Side-chain choices in a minibinder for a bacterial MarR family transcriptional regulator

The site on this MarR family regulator poses a problem of mixed chemistry. Its helices display aliphatic and aromatic side chains right beside arginines, lysines and glutamates. A binder has to cover the nonpolar surface while leaving each nearby charge either a partner or access to water.

Target sequence: MSKRHDLIVDVERLLRIVFRQLRQEVNGVLESELSVNEFMTLRMLVEGGPQKVTDVSKYLKVAPSHVTAITELMLSKGWVERQRSDTDRRIVEIVVLPEGEGVFRDFEERKRAYFFERFQDFTNEELTIILTLFRKLDRTTISQEE

Starting binder sequence: SKAEENEAFREDMIYFAKRFGLSPSIIDLINETIDEVAEGMEEGVSEETLVLMLILLLLTFLKEIIKSEQ

Computed backbone of the complex, before any changes:
Amino acid sequence: MSKRHDLIVDVERLLRIVFRQLRQEVNGVLESELSVNEFMTLRMLVEGGPQKVTDVSKYLKVAPSHVTAITELMLSKGWVERQRSDTDRRIVEIVVLPEGEGVFRDFEERKRAYFFERFQDFTNEELTIILTLFRKLDRTTISQEE
Amino acid sequence: SKAEENEAFREDMIYFAKRFGLSPSIIDLINETIDEVAEGMEEGVSEETLVLMLILLLLTFLKEIIKSEQ
Repeated sequence: MSKRHDLIVDVERLLRIVFRQLRQEVNGVLESELSVNEFMTLRMLVEGGPQKVTDVSKYLKVAPSHVTAITELMLSKGWVERQRSDTDRRIVEIVVLPEGEGVFRDFEERKRAYFFERFQDFTNEELTIILTLFRKLDRTTISQEE
Repeated sequence: SKAEENEAFREDMIYFAKRFGLSPSIIDLINETIDEVAEGMEEGVSEETLVLMLILLLLTFLKEIIKSEQ
């Protein structure tokens, strides 16, 4: 009874501590090369093709003026360009260039390498426990078995 | 204070949501849950209930980060 309460409090406290440590580690590895907003913009462009400023603004949850500033920075780095839509000259789209896609892909690789290194000390039994806990959160797998 | 800890936690989770490119709906979930916890604190909801809400948010969030690496 009080032991369950203490366990719940301890789990929450430990998760916060681990999350803050992960943020500090990720900042140390990744932040100096690619800002968060630059990364999200590049991802959207690589995965979704050309995008309007207003669509990027909704995706990033920032004002269109902030998207314009981010875009100007990325333009100066040769990562993106602006183009007019062939079907509506009033529409200006942002499109990723090969160098910008390369920056995104290199960042994804470093993020993946960090993730694998961070969890390399888990045993297969520990990973199985984690998987079981996540399945409890995933309603589509609640009744799996057999 | 607890309110300050919850705001720092919100900021940390939003940072990671953006860094891992999670959908905007996850950012909405983070904000909604932290706001609900703050409201529950003002209404006298039990500490255990509020902590369980935060644990569920954290586990859901970790699941989404792992999925984003696919």

The binder has 70 residues in three helices. Helix 1 runs along target R16, F19, R23 and V26, helix 2 reaches the target's loop residue K61, and helix 3 lies across target I8, E12, L15 and F19. Each round compares a variant with the incumbent, meaning the best design so far. All structures and outcomes here are predictions from a model, and none has been checked by experiment.

1. F16V leaves predicted binding essentially unchanged. In helix 1, the binder's phenylalanine rests against target F19, L22, R23 and V26, whereas the shorter valine reaches only L22 and R23. Meanwhile binder F9 picks up target F19, binder R19 meets target V26, and binder E48 forms a salt bridge with target R4. Neighbouring side chains may therefore make up for the missing ring. The starting design remains the incumbent.

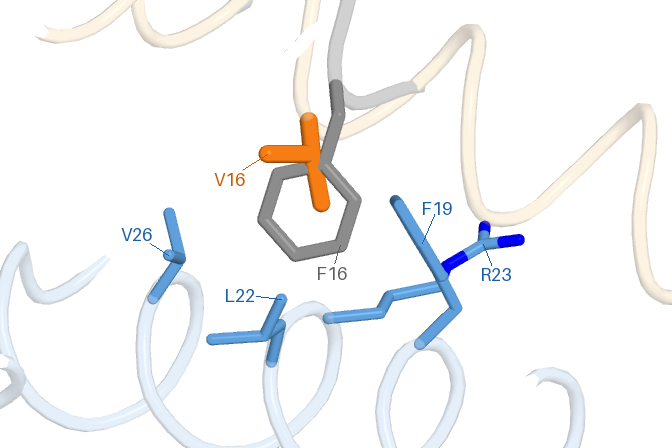
F16V is shown with target F19, L22, R23 and V26, with the old side chain in gray, the new one in orange and target residues in blue. Only one of the repeated predictions is pictured each time, with dashes for its possible hydrogen bonds; the text counts only contacts that most of the models share.

2. With T60F, predicted binding is reduced. The threonine sits in helix 3 and only grazes target L137. The variant cannot be placed reliably on the target, so its contacts offer no explanation. A rigid aromatic ring may be hard to accommodate at this edge of the interface, and the incumbent keeps T60.

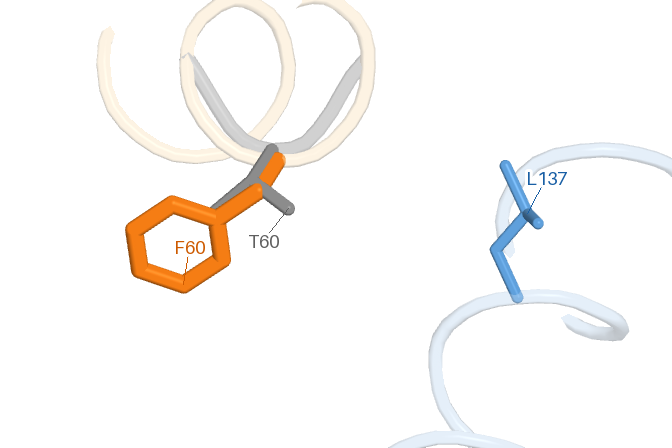
T60F is shown beside target L137.

3. L54D reduces predicted binding. The helix 3 leucine lies against target E12, a reminder that glutamate has methylene groups available for nonpolar contact. No dependable bound structure emerges for the variant. A reasonable inference is that aspartate gives up this packing and brings a negative charge close to another, while also favoring a helix less than leucine does. The change is dropped.

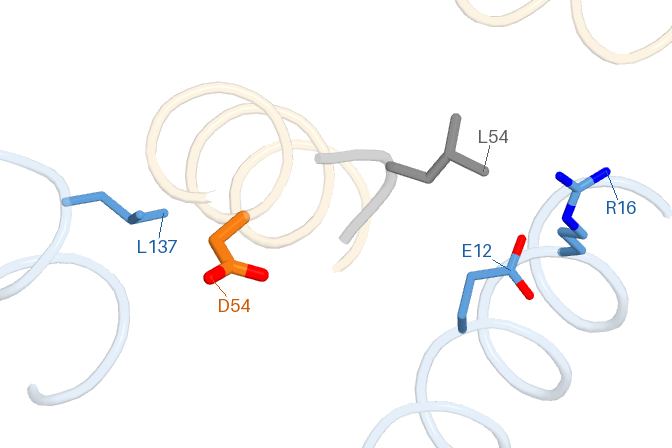
L54D is laid onto the earlier design's pose, with target E12, R16 and L137 drawn.

4. After N6D, predicted binding is about the same. The helix 1 asparagine hydrogen-bonds to target R16, and aspartate turns that link into a salt bridge. However, the new carboxylate also lies near target E12, so attraction and repulsion may roughly cancel. Added links from binder E47 to target H5 and from binder E48 to target R4 bring no clear net benefit, and N6 stays.

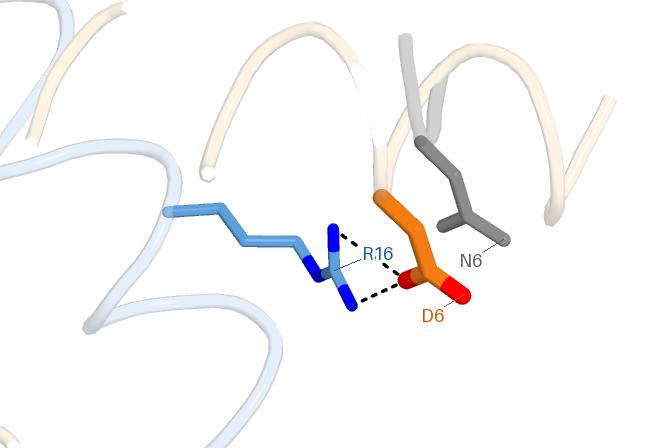
N6D is shown next to target R16.

5. L58G greatly improves predicted binding. Leucine at this helix 3 position presses on target L15 and F19, while glycine hardly reaches either. In helix 1, binder F9 gains contact with target F19, and binder E5 exchanges a backbone hydrogen bond to target R16 for packing and a salt bridge. Binder N6 loses its hydrogen bond to that arginine. Glycine usually costs both buried surface and helix stability, so the result suggests that leucine crowds the target and its removal lets the helices settle better. This variant becomes the incumbent.

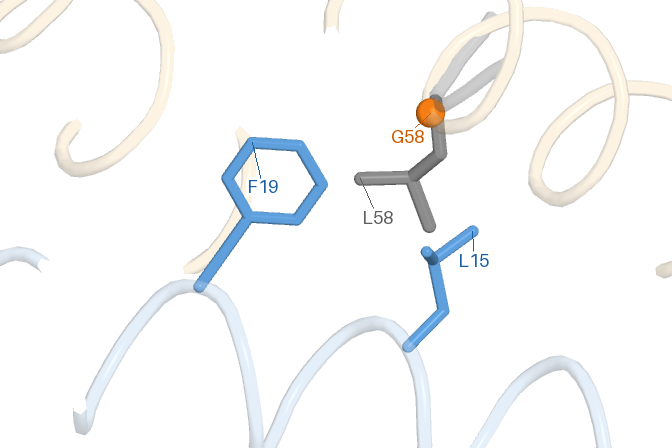
L58G is shown with target L15 and F19.

6. Predicted binding is improved by F61V. The position is about a helical turn from binder G58, and both the old ring and the valine touch target F19. Elsewhere, binder I65 loses contact with target F115, and binder E69 approaches the like-charged target E108. These shifts do not explain the gain, although a smaller side chain might fit more comfortably against the target's ring. V61 is carried forward with G58.

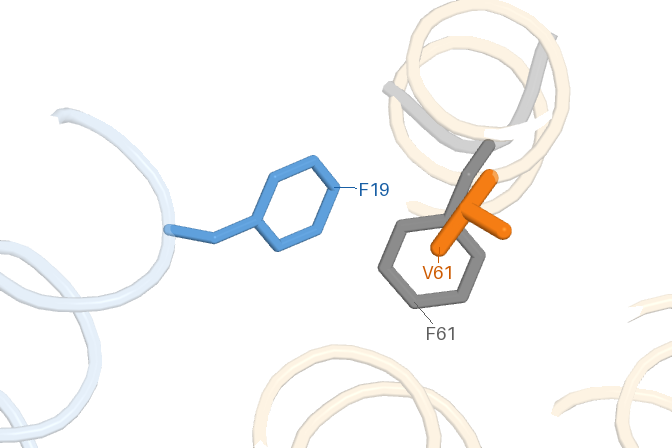
F61V is shown beside target F19.

7. Under K18N+L59R, predicted binding is sharply reduced. In the incumbent, K18 of helix 1 lies along target V36 and M40, and L59 of helix 3 contacts target L15 and L137. The variant has no trustworthy placement on the target. Asparagine lacks lysine's long aliphatic stem, and arginine would put a charge between leucines, where shedding water is costly. Either change or both could be responsible, and neither is kept.

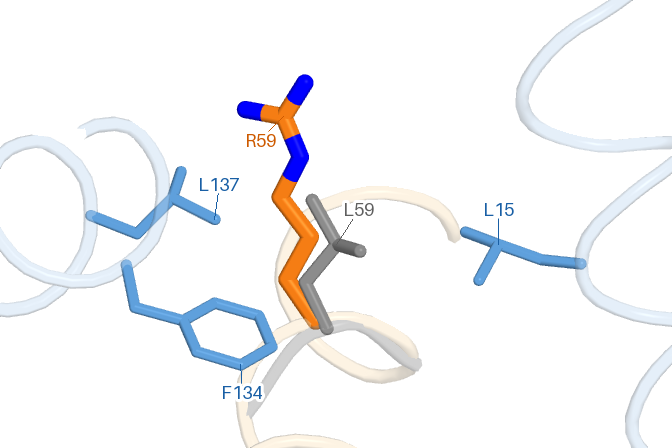
L59R is laid onto the earlier design's pose, with target L15, F134 and L137 drawn.

8. R19F improves predicted binding. Near the end of helix 1, the arginine hydrogen-bonds to the backbone of target L34 and touches target V36 and F107. Phenylalanine instead nestles among target V26, V29, L30, F39 and K111, and its backbone hydrogen-bonds to target R43. Burying a ring in this largely nonpolar pocket probably outweighs the lost polar link. Binder K18 also gains hydrogen bonds to target N37 and the backbone of target L60, while binder I27 meets target K61. The incumbent now has an F19 of its own, distinct from target F19.

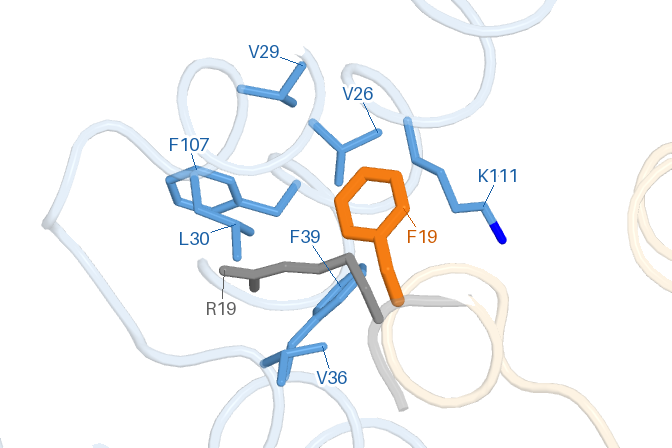
R19F is shown among target V26, V29, L30, V36, F39, F107 and K111.

9. K63A makes no appreciable difference to predicted binding. The helix 3 lysine contacts target F134 and L137 and forms a salt bridge with target D138, whereas alanine has no persistent partner. Other contacts shift, with binder F20 reaching target Y114 and binder L59 leaving target L15. The salt bridge may be worth little, as is common for ion pairs that compete with water, or new contacts may offset its loss. The incumbent retains K63.

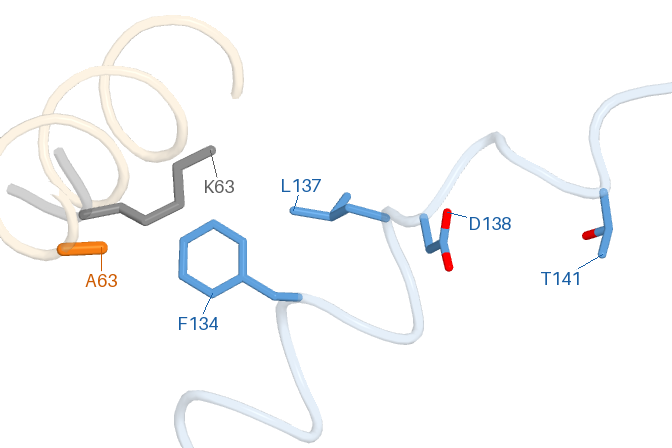
K63A is shown with target F134, L137, D138 and T141.

10. F16V+L56T brings a large improvement in predicted binding. In helix 1, valine keeps contact with target F19, L22 and R23 but gives up target V26. In helix 3, threonine sits against target L137, which the leucine only brushes. Binder F20 also gains target Y114, while binder I66 loses target F115. The neutral result for F16V in round 1 makes it tempting to credit L56T, but the surroundings now differ, with binder F19 a turn away and covering target V26. The gain can only be assigned to the pair, and both changes enter the incumbent.

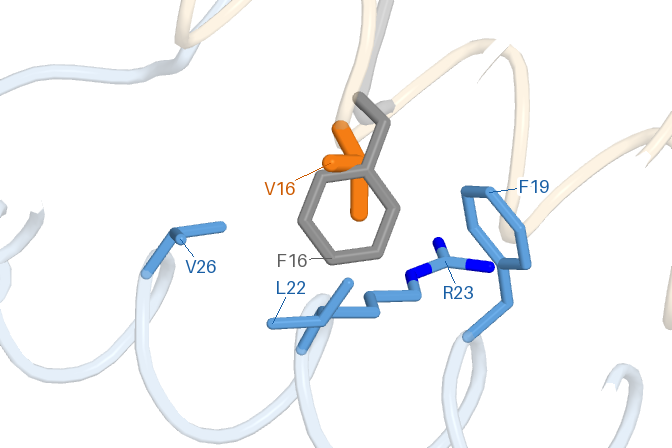
F16V is shown against target F19, L22, R23 and V26.

11. Predicted binding is greatly reduced by F19K in the binder. Lysine still touches target V26 and reaches target V36 and F107, but it abandons the ring's contacts with target V29, L30, F39 and K111. Binder K18 also loses its hydrogen bonds to target N37 and L60. Lysine thus behaves much like the earlier arginine, which suggests that a flexible, charged side chain cannot fill this pocket as a ring does. Phenylalanine stays.

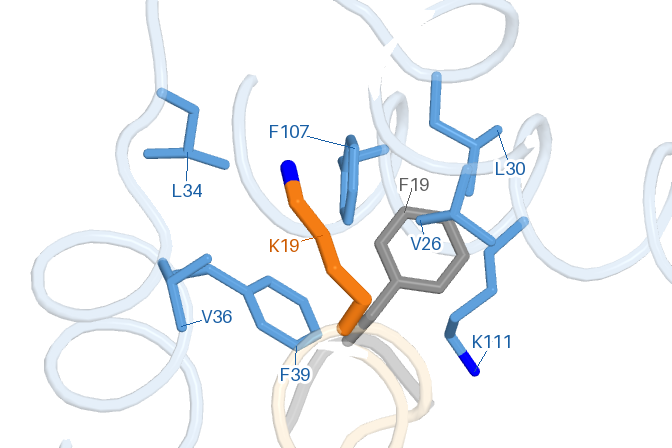
Binder F19K is shown among target V26, L30, L34, V36, F39, F107 and K111.

12. With Y15F+I55A, predicted binding holds roughly steady. Phenylalanine in helix 1 preserves the tyrosine's packing against target R23, V26, N27 and V36, but lacks the hydroxyl for the hydrogen bond to N27. Alanine in helix 3 keeps target E12 and loses target I8, V11 and L15. New contacts, including binder V51 with target V9 and binder I65 with target F19, may compensate. The separate effects of the changes are unknown, and neither is adopted.

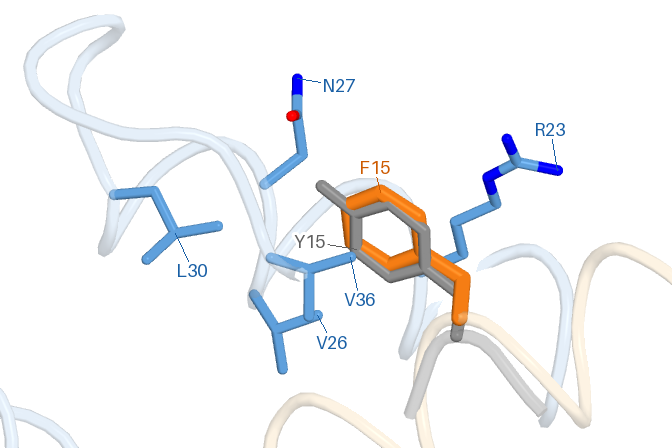
Y15F is shown with target R23, V26, N27, L30 and V36.

13. K2E+L62G leaves predicted binding about where it is. At the start of helix 1, lysine pairs with target E12 but also sits near the positive target R16. Glutamate makes no lasting contact, so an attraction and a repulsion disappear together. In helix 3, glycine gives up most of the leucine's contact with target F19. In this pairing at least, further trimming beside that ring brings no benefit, and the incumbent stands.

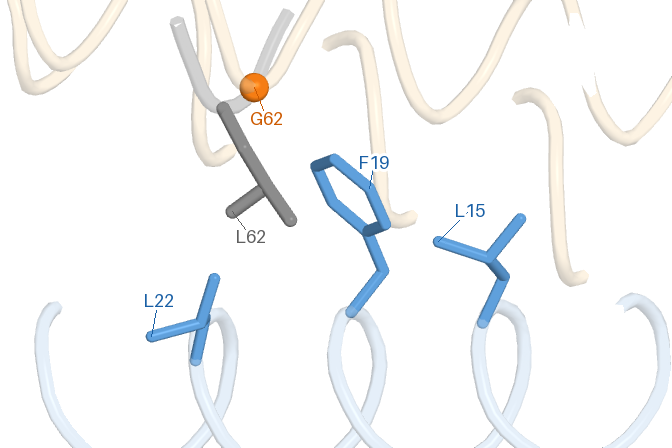
L62G is shown with target L15, F19 and L22.

14. For E5W, predicted binding is effectively unchanged. This helix 1 residue hydrogen-bonds to target R16 through its backbone, which either amino acid can do. The large indole finds no additional partner, probably explaining why so different a side chain matters so little. E5 is retained.

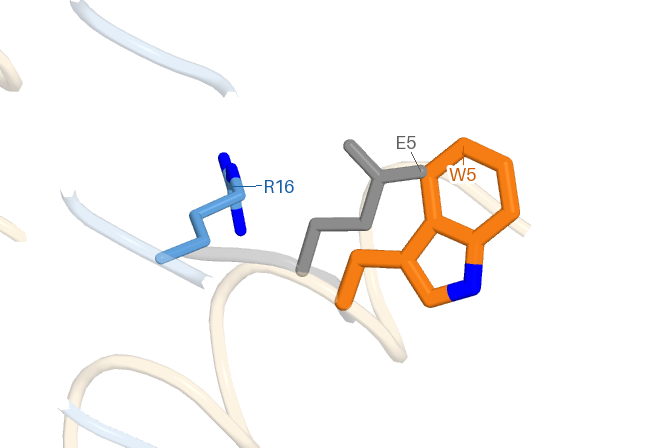
E5W is shown next to target R16.

15. I27M has no clear effect on predicted binding. The helix 2 isoleucine leans on target K61, and the longer methionine keeps that contact while extending to target M40. Binder F20 also picks up target V26. The extra packing may only repay the cost of ordering a more flexible side chain. The incumbent keeps I27.

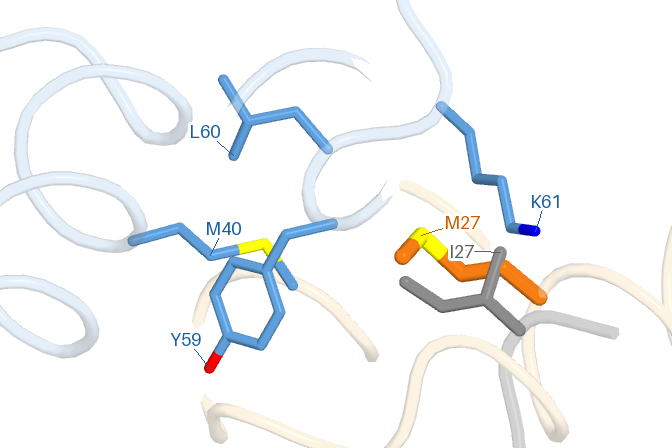
I27M is shown with target M40, Y59, L60 and K61.

16. Predicted binding is much the same with T60L. The helix 3 threonine has no regular contact with the target, and leucine merely skims target L137, while binder I65 gains target F119. The position seems to offer little useful surface. Leucine may be easier to accommodate than the phenylalanine of round 2, although the incumbent also differs between those rounds. T60 remains.

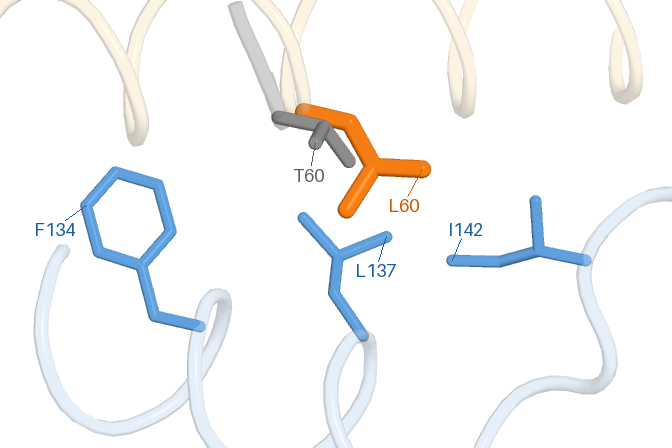
T60L is shown with target F134, L137 and I142.

17. A8L+D28S leaves predicted binding practically unaltered. Position 8 in helix 1 stays at the fringe of target R20 with either side chain. In helix 2, aspartate lies against target K61 and forms a salt bridge with it, and serine substitutes a hydrogen bond. A neutral polar partner may be enough for this loop lysine. Neither change is carried forward.

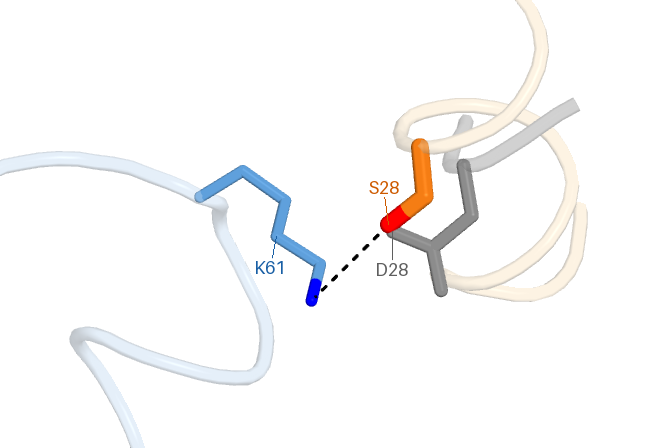
D28S is shown beside target K61.

The best design overall is the incumbent from round 10, which carries F16V+R19F+L56T+L58G+F61V. Its predicted binding is greatly improved over the start, and its interface is modelled with confidence.

Final binder sequence: SKAEENEAFREDMIYVAKFFGLSPSIIDLINETIDEVAEGMEEGVSEETLVLMLITLGLTVLKEIIKSEQ

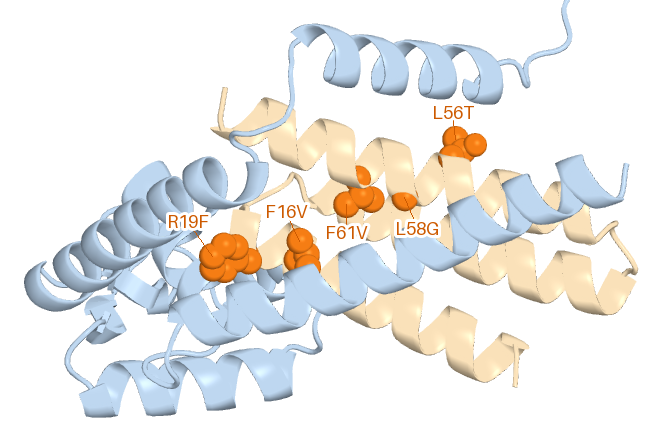
The whole final complex is shown with the target in pale blue, the binder in pale orange and the side chains that differ from the start as orange spheres.

Against this target, the predictions favor an aromatic side chain at binder position 19, where phenylalanine fills the pocket lined by target V26, V29, L30 and F39. Around target L15 and F19 they favor less bulk, with glycine at binder position 58 and valine at 61. Binder V16 and T56 are favored as a pair, the first facing target F19, L22 and R23, and the second target L137.

The rest of the modelled interface combines packing with polar links. Binder F9, Y15 and F20 supply aromatic surface, and binder L54 and L59 lie against target E12 and L15, respectively. Binder D12 pairs with target R20 and R23, while binder K18 runs along target V36 and M40 and hydrogen-bonds to target N37. Of these binder residues only L54 is varied alone, so the importance of the others is less certain. Changes at binder positions 5, 6, 27 and 63 make little predicted difference, even when they add or remove a salt bridge.

The predictions argue against lysine or arginine at binder position 19, aspartate at 54, phenylalanine at 60 and the combination K18N+L59R. Overall they favor a binder that fills the target's nonpolar pocket, leaves room for target F19 and keeps its charges where they can reach a partner or water.